# Side-chain swaps in a minibinder against a Bacillaceae IDEAL domain-containing protein

The target was an IDEAL domain-containing protein from Bacillaceae.

Target sequence: MWVLLKRKKNAGYTLFVPSGVRHEYPLVDLTEQKVVGTVIYKDKVYLKVLVNLKEDTVSVEGSVSDLGDLSMDKESYIDMFQSDARFFVNNHISDPQKYYEELNESIN

Starting minibinder: SFSPEEKAKRDAVDHGLNHVLDQTHFQVVYKRQKVKELKASGEGNAAEIAKLEQEIADKVEKMARIKAAAKNINSTPLEELEEFLAEVRRQ

This is the structural model for those sequences.
């Protein structure tokens, strides 16, 4: 299953997008304390969650029900995005992808 | 309410728990796909399938425990949360 688990690492490797469900953070606004998280499968956004820490609100669009057992349930993603929003804002992380890439490099 | 320092520690544990949850879920999806492939082959893979299904069940139970801990992030003593995070990271 190595090919299905291939991920972008350092330069020189062909990037294979995982065939499974993934999540991304298309917006992290530290000034407004707003974070958008999305759940994606085959380049389609299924769930979009806007966490507003200033107003203490959560806005949810979409559903993961069509993904069946490939995804966690909707509540789990909403909880995860809220948790990550607090973490990113508290730790001044405006670029989560870069944060995770740097964390991965420090393990090596 | 918590001090800023305790709140930051609880937020870090909450993030860590959700990171382990995501990783564990990925492992469940991977193992479920492997079981599906083995069943489709039609060969005598019953022992391997049973082992994988037990591993899946264990990881699903781990996910449920992590979800419960995350939901109780503000009502559980911080030391217990930190010990639990360390435990699930070792598994």
């Amino acid at each position: 299953m190595w090919v299905l688990l291939k991920r972008k690492k350092n330069a020189g490797y062909t990037l294979f997008v995982p065939s499974g469900v993934r999540h991304e953070y298309p917006l992290v606004d530290l000034t407004e304390q707003k974070v958008v998280g999305t759940v994606i499968y085959k380049d389609k956004v299924y769930l979009k969650v806007l966490v507003n820490l200033k107003e203490d609100t959560v806005s949810v669009e979409g559903s993961v029900s069509d993904l069946g057992d490939l995804s966690m349930d909707k509540e789990s993603y909403i909880d995860m995005f809220q948790s990550d929003a607090r973490f990113f804002v508290n730790n001044h992380i405006s670029d989560p992808q870069k944060y995770y890439e740097e964390l991965n490099e420090s393990i090596n | 309410s918590f001090s800023p320092e305790e709140k930051a520690k609880r937020d870090a544990v909450d993030h860590g728990l959700n990171h382990v949850l995501d990783q564990t879920h990925f492992q469940v999806v991977y193992k479920r796909q492997k079981v599906k492939e083995l069943k489709a082959s039609g060969e005598g893979n019953a022992a391997e399938i049973a082992k994988l299904e037990q591993e899946i069940a264990d990881k699903v139970e781990k996910m449920a425990r992590i979800k419960a801990a995350a939901k109780n992030i503000n009502s559980t003593p911080l030391e217990e949360l930190e010990e639990f995070l360390a435990e699930v990271r070792r598994q």

All structures and effects on binding were computed predictions, not measurements.

## Contacts around target Asp69 to Phe87

The first candidate carried the binder swap His15Ser in helix 1 and was a poorer predicted binder than the starting design. His15 had rested against target Phe87 and made a backbone hydrogen bond to target Ser83. Serine kept the Phe87 contact but bonded to target Asp84 instead, and the binder shifted. New packing by binder Ala12 and Asp22 apparently did not compensate.

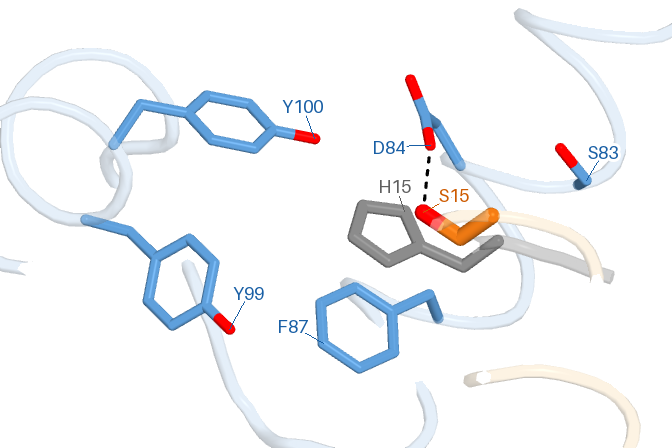
His15Ser near target Ser83, Asp84 and Phe87, with the old side chain in gray, the new one in orange and target residues in blue. Dashes in these pictures mark polar contacts in a single prediction; the text follows the consensus of the predictions, so the two can differ.

The starting design remained the current lead, and Lys67Gln, in its helix 2, sharply decreased predicted affinity. Lys67 had donated a hydrogen bond to target Ser76. Glutamine can also donate one but is shorter and uncharged, and this candidate could not be placed reliably on the target.

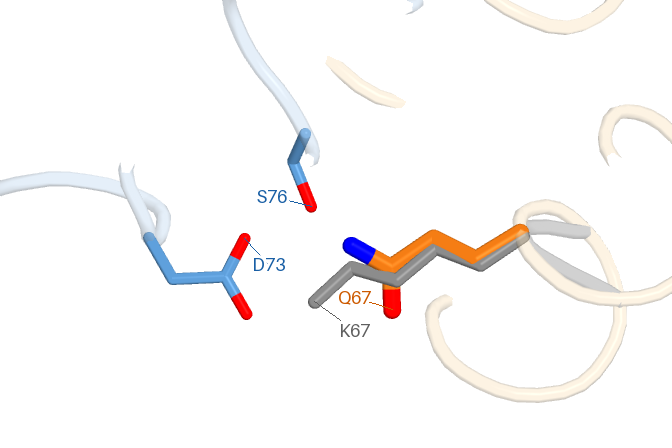
Lys67Gln laid onto the earlier design's pose, with target Asp73 and Ser76.

Lys67Ala also gave a much poorer predicted binder. Alanine has no side-chain group to offer target Ser76, and the binding mode was again uncertain. Together, the two swaps suggested that the starting design depended on lysine's reach or positive charge.

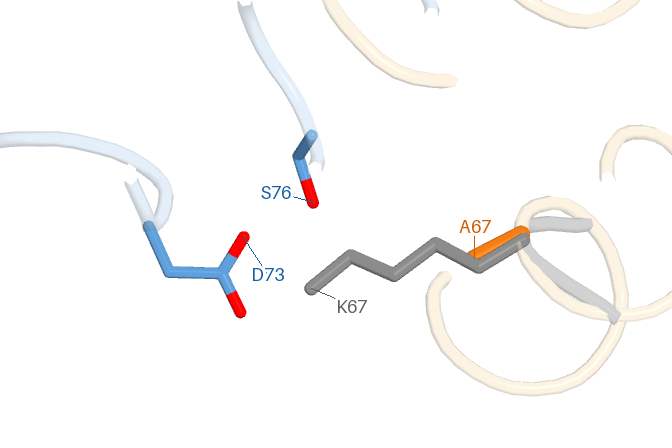
Lys67Ala superimposed on the earlier design's pose, beside target Asp73 and Ser76.

In helix 1, Val29Thr was expected to hurt binding severely. Val29 had packed against target Leu70, whereas the threonine candidate had no dependable placement. The two side chains are nearly the same shape, so the likely cost was a hydroxyl replacing a methyl beside a hydrophobic partner.

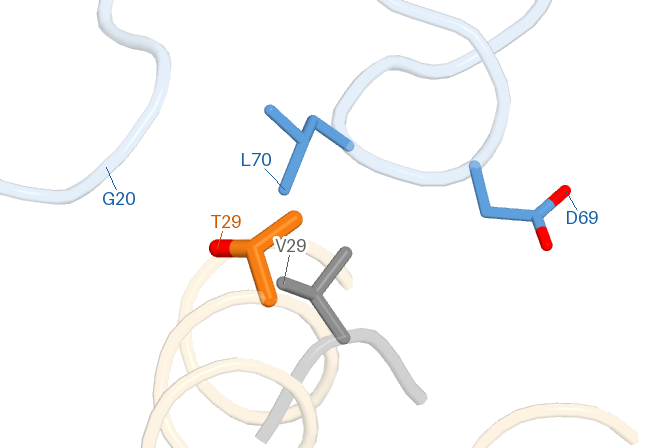
Val29Thr with target Gly20, Asp69 and Leu70.

Predicted affinity decreased steeply with His15Ile. No credible complex emerged to show what became of the histidine's contacts with target Ser83 and Phe87. Isoleucine branches at its beta carbon, and bulk so close to the backbone may have obstructed the approach to the target helix.

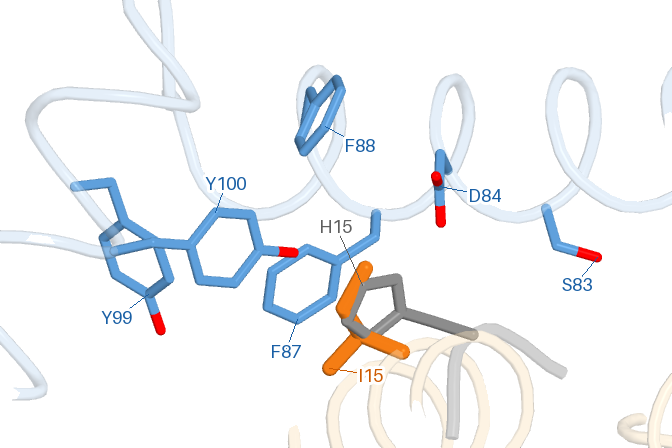
His15Ile among target Ser83, Asp84, Phe87 and Tyr100.

Arg32Val, farther along helix 1, produced a far poorer predicted binder. Arg32 had only grazed target Asp69, yet without it the binder's position became uncertain. So slight a contact did not explain the loss, although longer-range attraction between the opposite charges may have mattered.

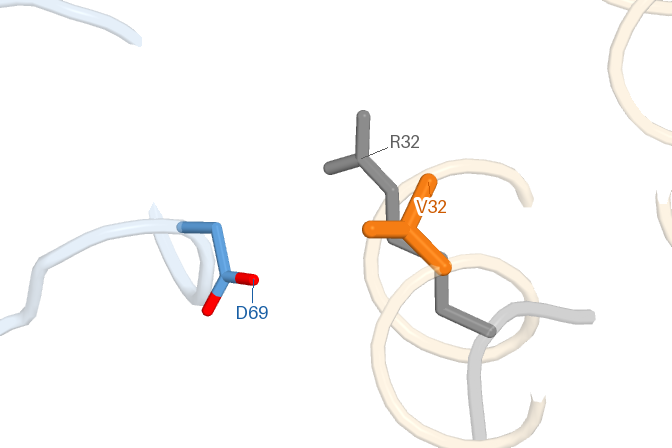
Arg32Val beside target Asp69.

With His25Arg, also in helix 1, predicted affinity decreased greatly. His25 had lain against target Ser71 and Met72 and hydrogen-bonded to their backbone. The arginine candidate found no convincing pose. Bonds to a backbone require precise distance and direction, which the longer, charged side chain probably could not reproduce.

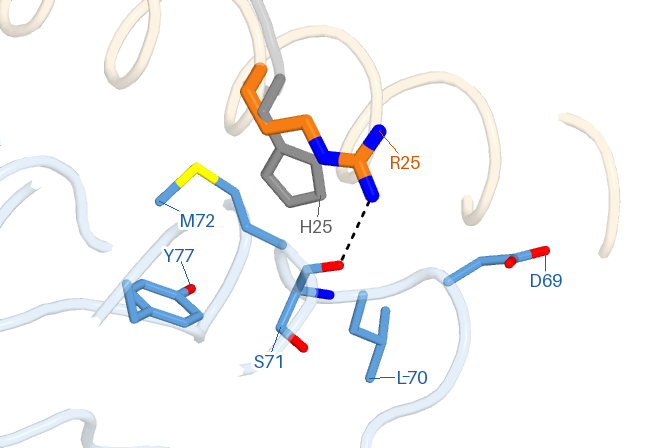
His25Arg with target Leu70, Ser71, Met72 and Tyr77.

## The target helix at Met80

Asn18Phe, in the middle of helix 1, increased predicted affinity, and this candidate became the current lead. Asn18 had touched target Met80 and hydrogen-bonded to target Ser83. Phenylalanine gave up the bond but spread across target Asp79, Met80 and Ser83. Covering this helical surface with a broad nonpolar ring appeared to be worth more than the polar contact.

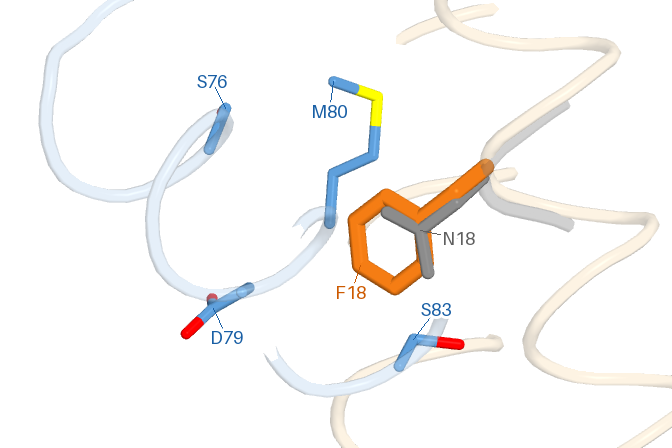
Asn18Phe with target Ser76, Asp79, Met80 and Ser83.

Made on that new lead, Phe18Leu gave a much poorer predicted binder. Leucine still met target Asp79 and Met80 but no longer reached Ser83. Other contacts rearranged, with some gains but also the loss of hydrogen bonds from binder Asp11 to target Asn90 and from binder His25 to the target Met72 backbone. Since phenylalanine outperformed both asparagine and leucine, its size and flat shape seemed to matter beyond hydrophobicity alone.

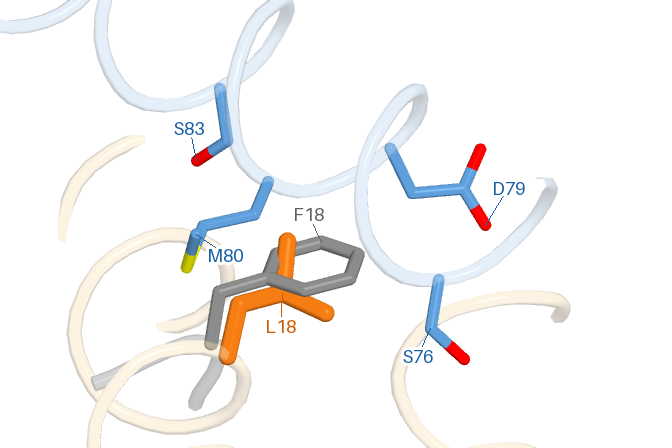
Phe18Leu with target Ser76, Asp79, Met80 and Ser83.

## The flanks of the Met80 patch

Arg32Gln was expected to hurt the current lead greatly. It replaced the arginine that brushed target Asp69 and left the complex poorly defined. A polar, helix-friendly residue thus failed as valine had, which pointed tentatively to a need for arginine's charge or length.

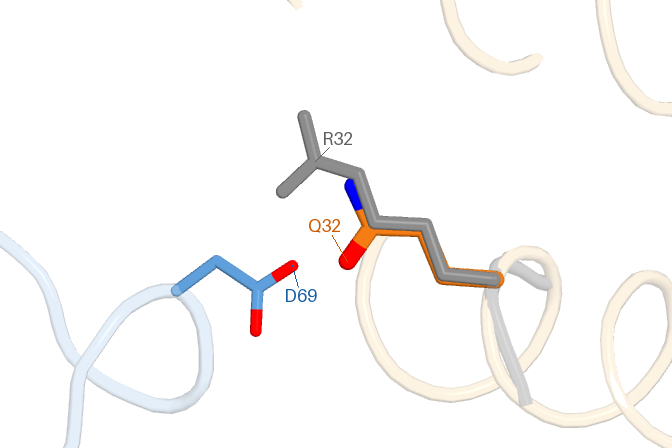
Arg32Gln laid onto the earlier design's pose, next to target Asp69.

His15Ile, now tested alongside binder Phe18, again decreased predicted affinity sharply. In the current lead, His15 packed against target Phe87 and Tyr100, bonded to target Asp84 and kept its backbone bond to target Ser83. The isoleucine candidate could not be positioned with confidence, so the added aromatic packing had not made this swap tolerable.

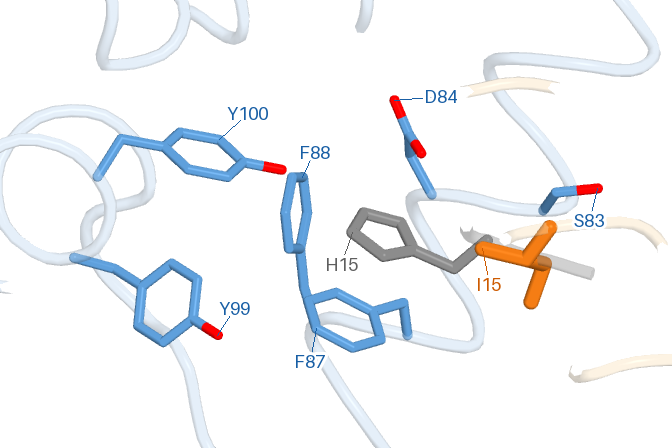
His15Ile with target Ser83, Asp84, Phe87 and Tyr100.

The helix 2 swap Met63Val yielded a poorer predicted binder. Met63 had reached target Met72, whereas valine, presumably too short, made no lasting contact with the target. Binder Lys67 gained a salt bridge to target Asp73 and binder His25 gained packing against target Leu70, but these did not offset the change.

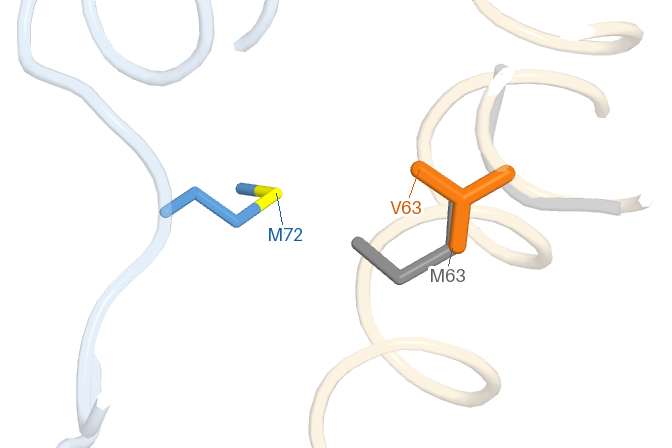
Met63Val beside target Met72.

Gln23Glu, in helix 1, left predicted affinity essentially unchanged and was not kept. Gln23 had only skimmed target Leu4, and glutamate found no steady partner. The binder shifted, and its His25 lost the bond to the target Met72 backbone. Position 23 seemed peripheral enough in this design to accept a negative charge.

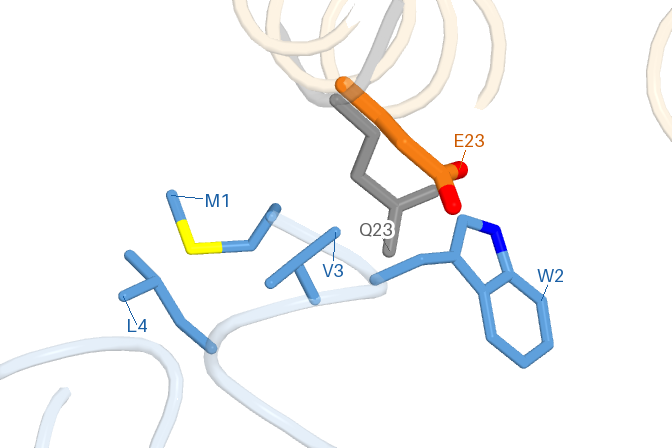
Gln23Glu with target Met1, Trp2, Val3 and Leu4.

The His15Val candidate was a far poorer predicted binder than the current lead. It lacked the ring that had lain against target Phe87 and Tyr100, and no reliable arrangement was found for it. Valine shares isoleucine's beta branch, strengthening the inference that this shape, which also favors helices less, suited the site badly.

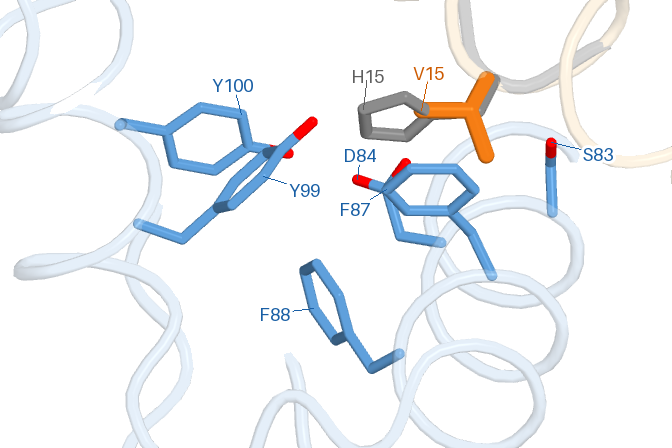
His15Val overlaid on the earlier design's pose, with target Ser83, Asp84, Phe87 and Tyr100.

One helical turn away, His19Ile caused a large decrease in predicted affinity. His19 had made only marginal contact with target Leu4, and the variant's placement was uncertain. The contacts did not account for this result.

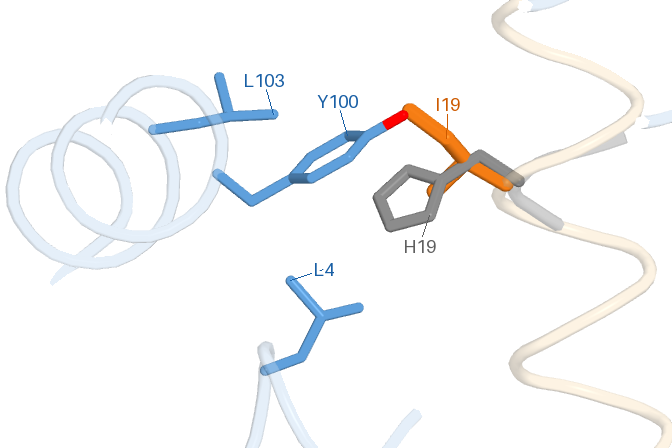
His19Ile laid onto the earlier design's pose, with target Leu4, Tyr100 and Leu103.

## The target loop around Ser19

Phe26Gln, in helix 1, gave a better predicted binder and was carried forward with Asn18Phe as the current lead. Phe26 had packed against target Met1, Leu5, Phe16 and Pro18. Glutamine lay along target Phe16, Val17 and Pro18, and hydrogen-bonded to the backbone of target Ser19 and Val21 and to the Ser19 side chain. An amide both donates and accepts hydrogen bonds, so it probably satisfied polar groups in the loop that a phenyl ring could not.

The gain may also have come partly from nearby changes. Binder His19 now packed against target Tyr13, binder Asp22 bonded to target Thr14, and binder His15 exchanged its hydrogen bond to target Asp84 for one to target Tyr100.

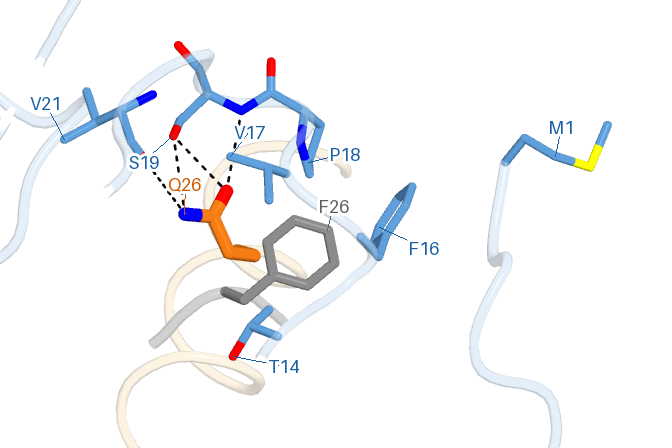
Phe26Gln with target Phe16, Val17, Pro18, Ser19 and Val21.

On this lead, Val29Asn was expected to hurt binding severely. Val29 had packed against target Ser19 and Leu70. Asparagine kept both contacts and added hydrogen bonds to Ser19 and the Leu70 backbone. Binder Gln27, Met63 and Lys67 also gained contacts, but binder Asp22 lost its hold on target Thr14 and Met72. Taken with Val29Thr, the result suggested that this site preferred a nonpolar side chain, and that new hydrogen bonds did not repay the cost of removing a polar group from water.

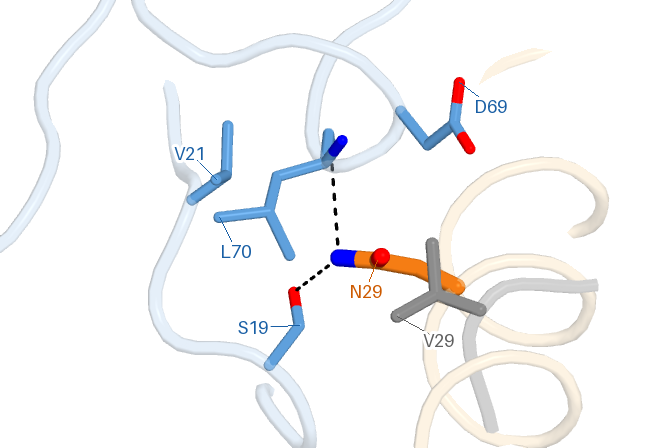
Val29Asn with target Ser19, Val21, Asp69 and Leu70.

## The target helix at Arg86 and Phe87

Predicted affinity held about level with Asp14Glu in helix 1, and the current lead was retained. Asp14 had formed a salt bridge with target Arg86 and a hydrogen bond with target Ser83. Glutamate preserved the bridge and simply packed against Ser83, while binder Asp11 lost its own bridge to Arg86 and binder His15 its backbone bond to Ser83. The negative charge may have mattered more than the exact length, although no neutral residue was tried.

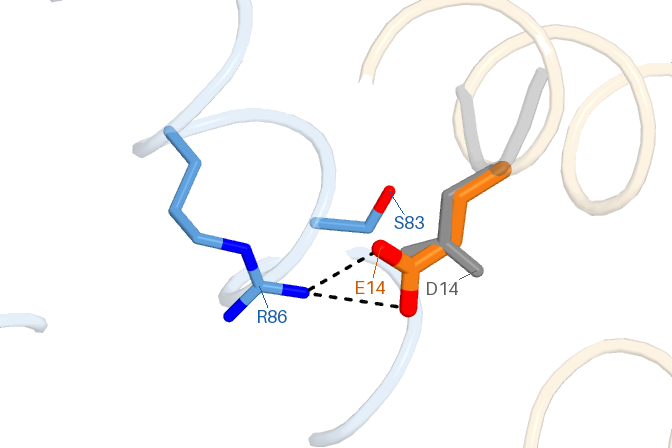
Asp14Glu beside target Ser83 and Arg86.

His15Ala was expected neither to help nor to hurt appreciably, and it was not adopted. Alanine kept the backbone bond to target Ser83 and the packing against target Phe87, but lost contact with target Tyr100. Meanwhile, binder Ala12 came against target Phe87 and binder Gln33 bonded to the target Pro18 backbone.

The histidine ring therefore seemed dispensable in this lead, consistent with branching being the problem for valine and isoleucine. Serine's poorer showing might have reflected its polarity or weaker helix preference. Those swaps were made on earlier leads, however, so the contacts that came with binder Gln26 may also have made the position more forgiving.

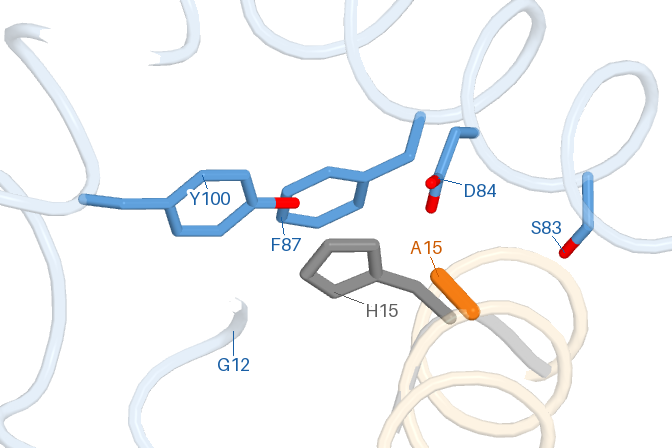
His15Ala with target Gly12, Ser83, Phe87 and Tyr100.

## The interface as a whole

The best design overall was Asn18Phe/Phe26Gln, a far better predicted binder than the starting design, with a confidently modelled interface.

Final minibinder: SFSPEEKAKRDAVDHGLFHVLDQTHQQVVYKRQKVKELKASGEGNAAEIAKLEQEIADKVEKMARIKAAAKNINSTPLEELEEFLAEVRRQ

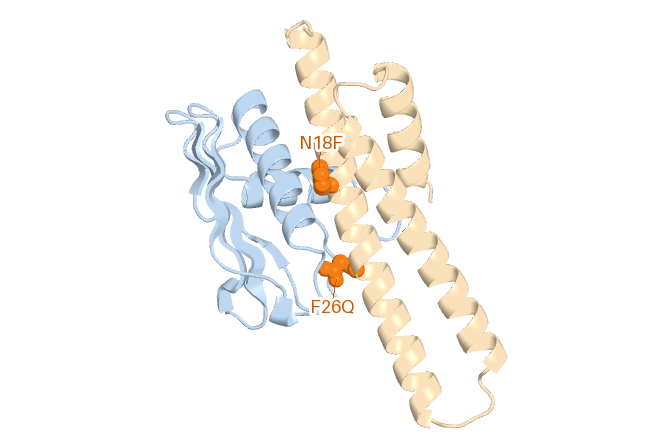
The final complex, with the target in pale blue, the binder in pale orange and the Asn18Phe/Phe26Gln side chains as orange spheres.

The predictions favored a binder whose first helix spanned a target helix and the neighboring loops. Against the target helix, they favored an aromatic ring at binder position 18, covering target Asp79, Met80 and Ser83. Acidic residues at binder positions 11 and 14 paired with target Arg86, with aspartate or glutamate serving at 14. Histidine or, in the final background, alanine suited binder position 15 beside target Phe87.

Along the loops, the predictions favored side chains able to bond to the target backbone: binder His25 at target Leu70 and Met72, and binder Gln26 at target Ser19 and Val21. Nonpolar packing surrounded these bonds, with binder Leu21 on target Met72, binder Val29 on target Leu70, and binder Tyr30 on target Phe16 and Pro18. Binder positions 11, 21 and 30 were never varied, so their roles rested on modelled contacts alone.

The binder changes to avoid were beta-branched residues at 15, leucine at 18, isoleucine at 19, arginine at 25 and polar residues at 29. Replacing binder Arg32, Met63 or Lys67 also decreased predicted affinity in earlier leads, although none made a steady contact in the final complex. Extra hydrogen bonds were not a dependable gain in themselves: the predictions preferred an amide to a ring at the target's Ser19 loop, and a ring to an amide on its Met80 helix.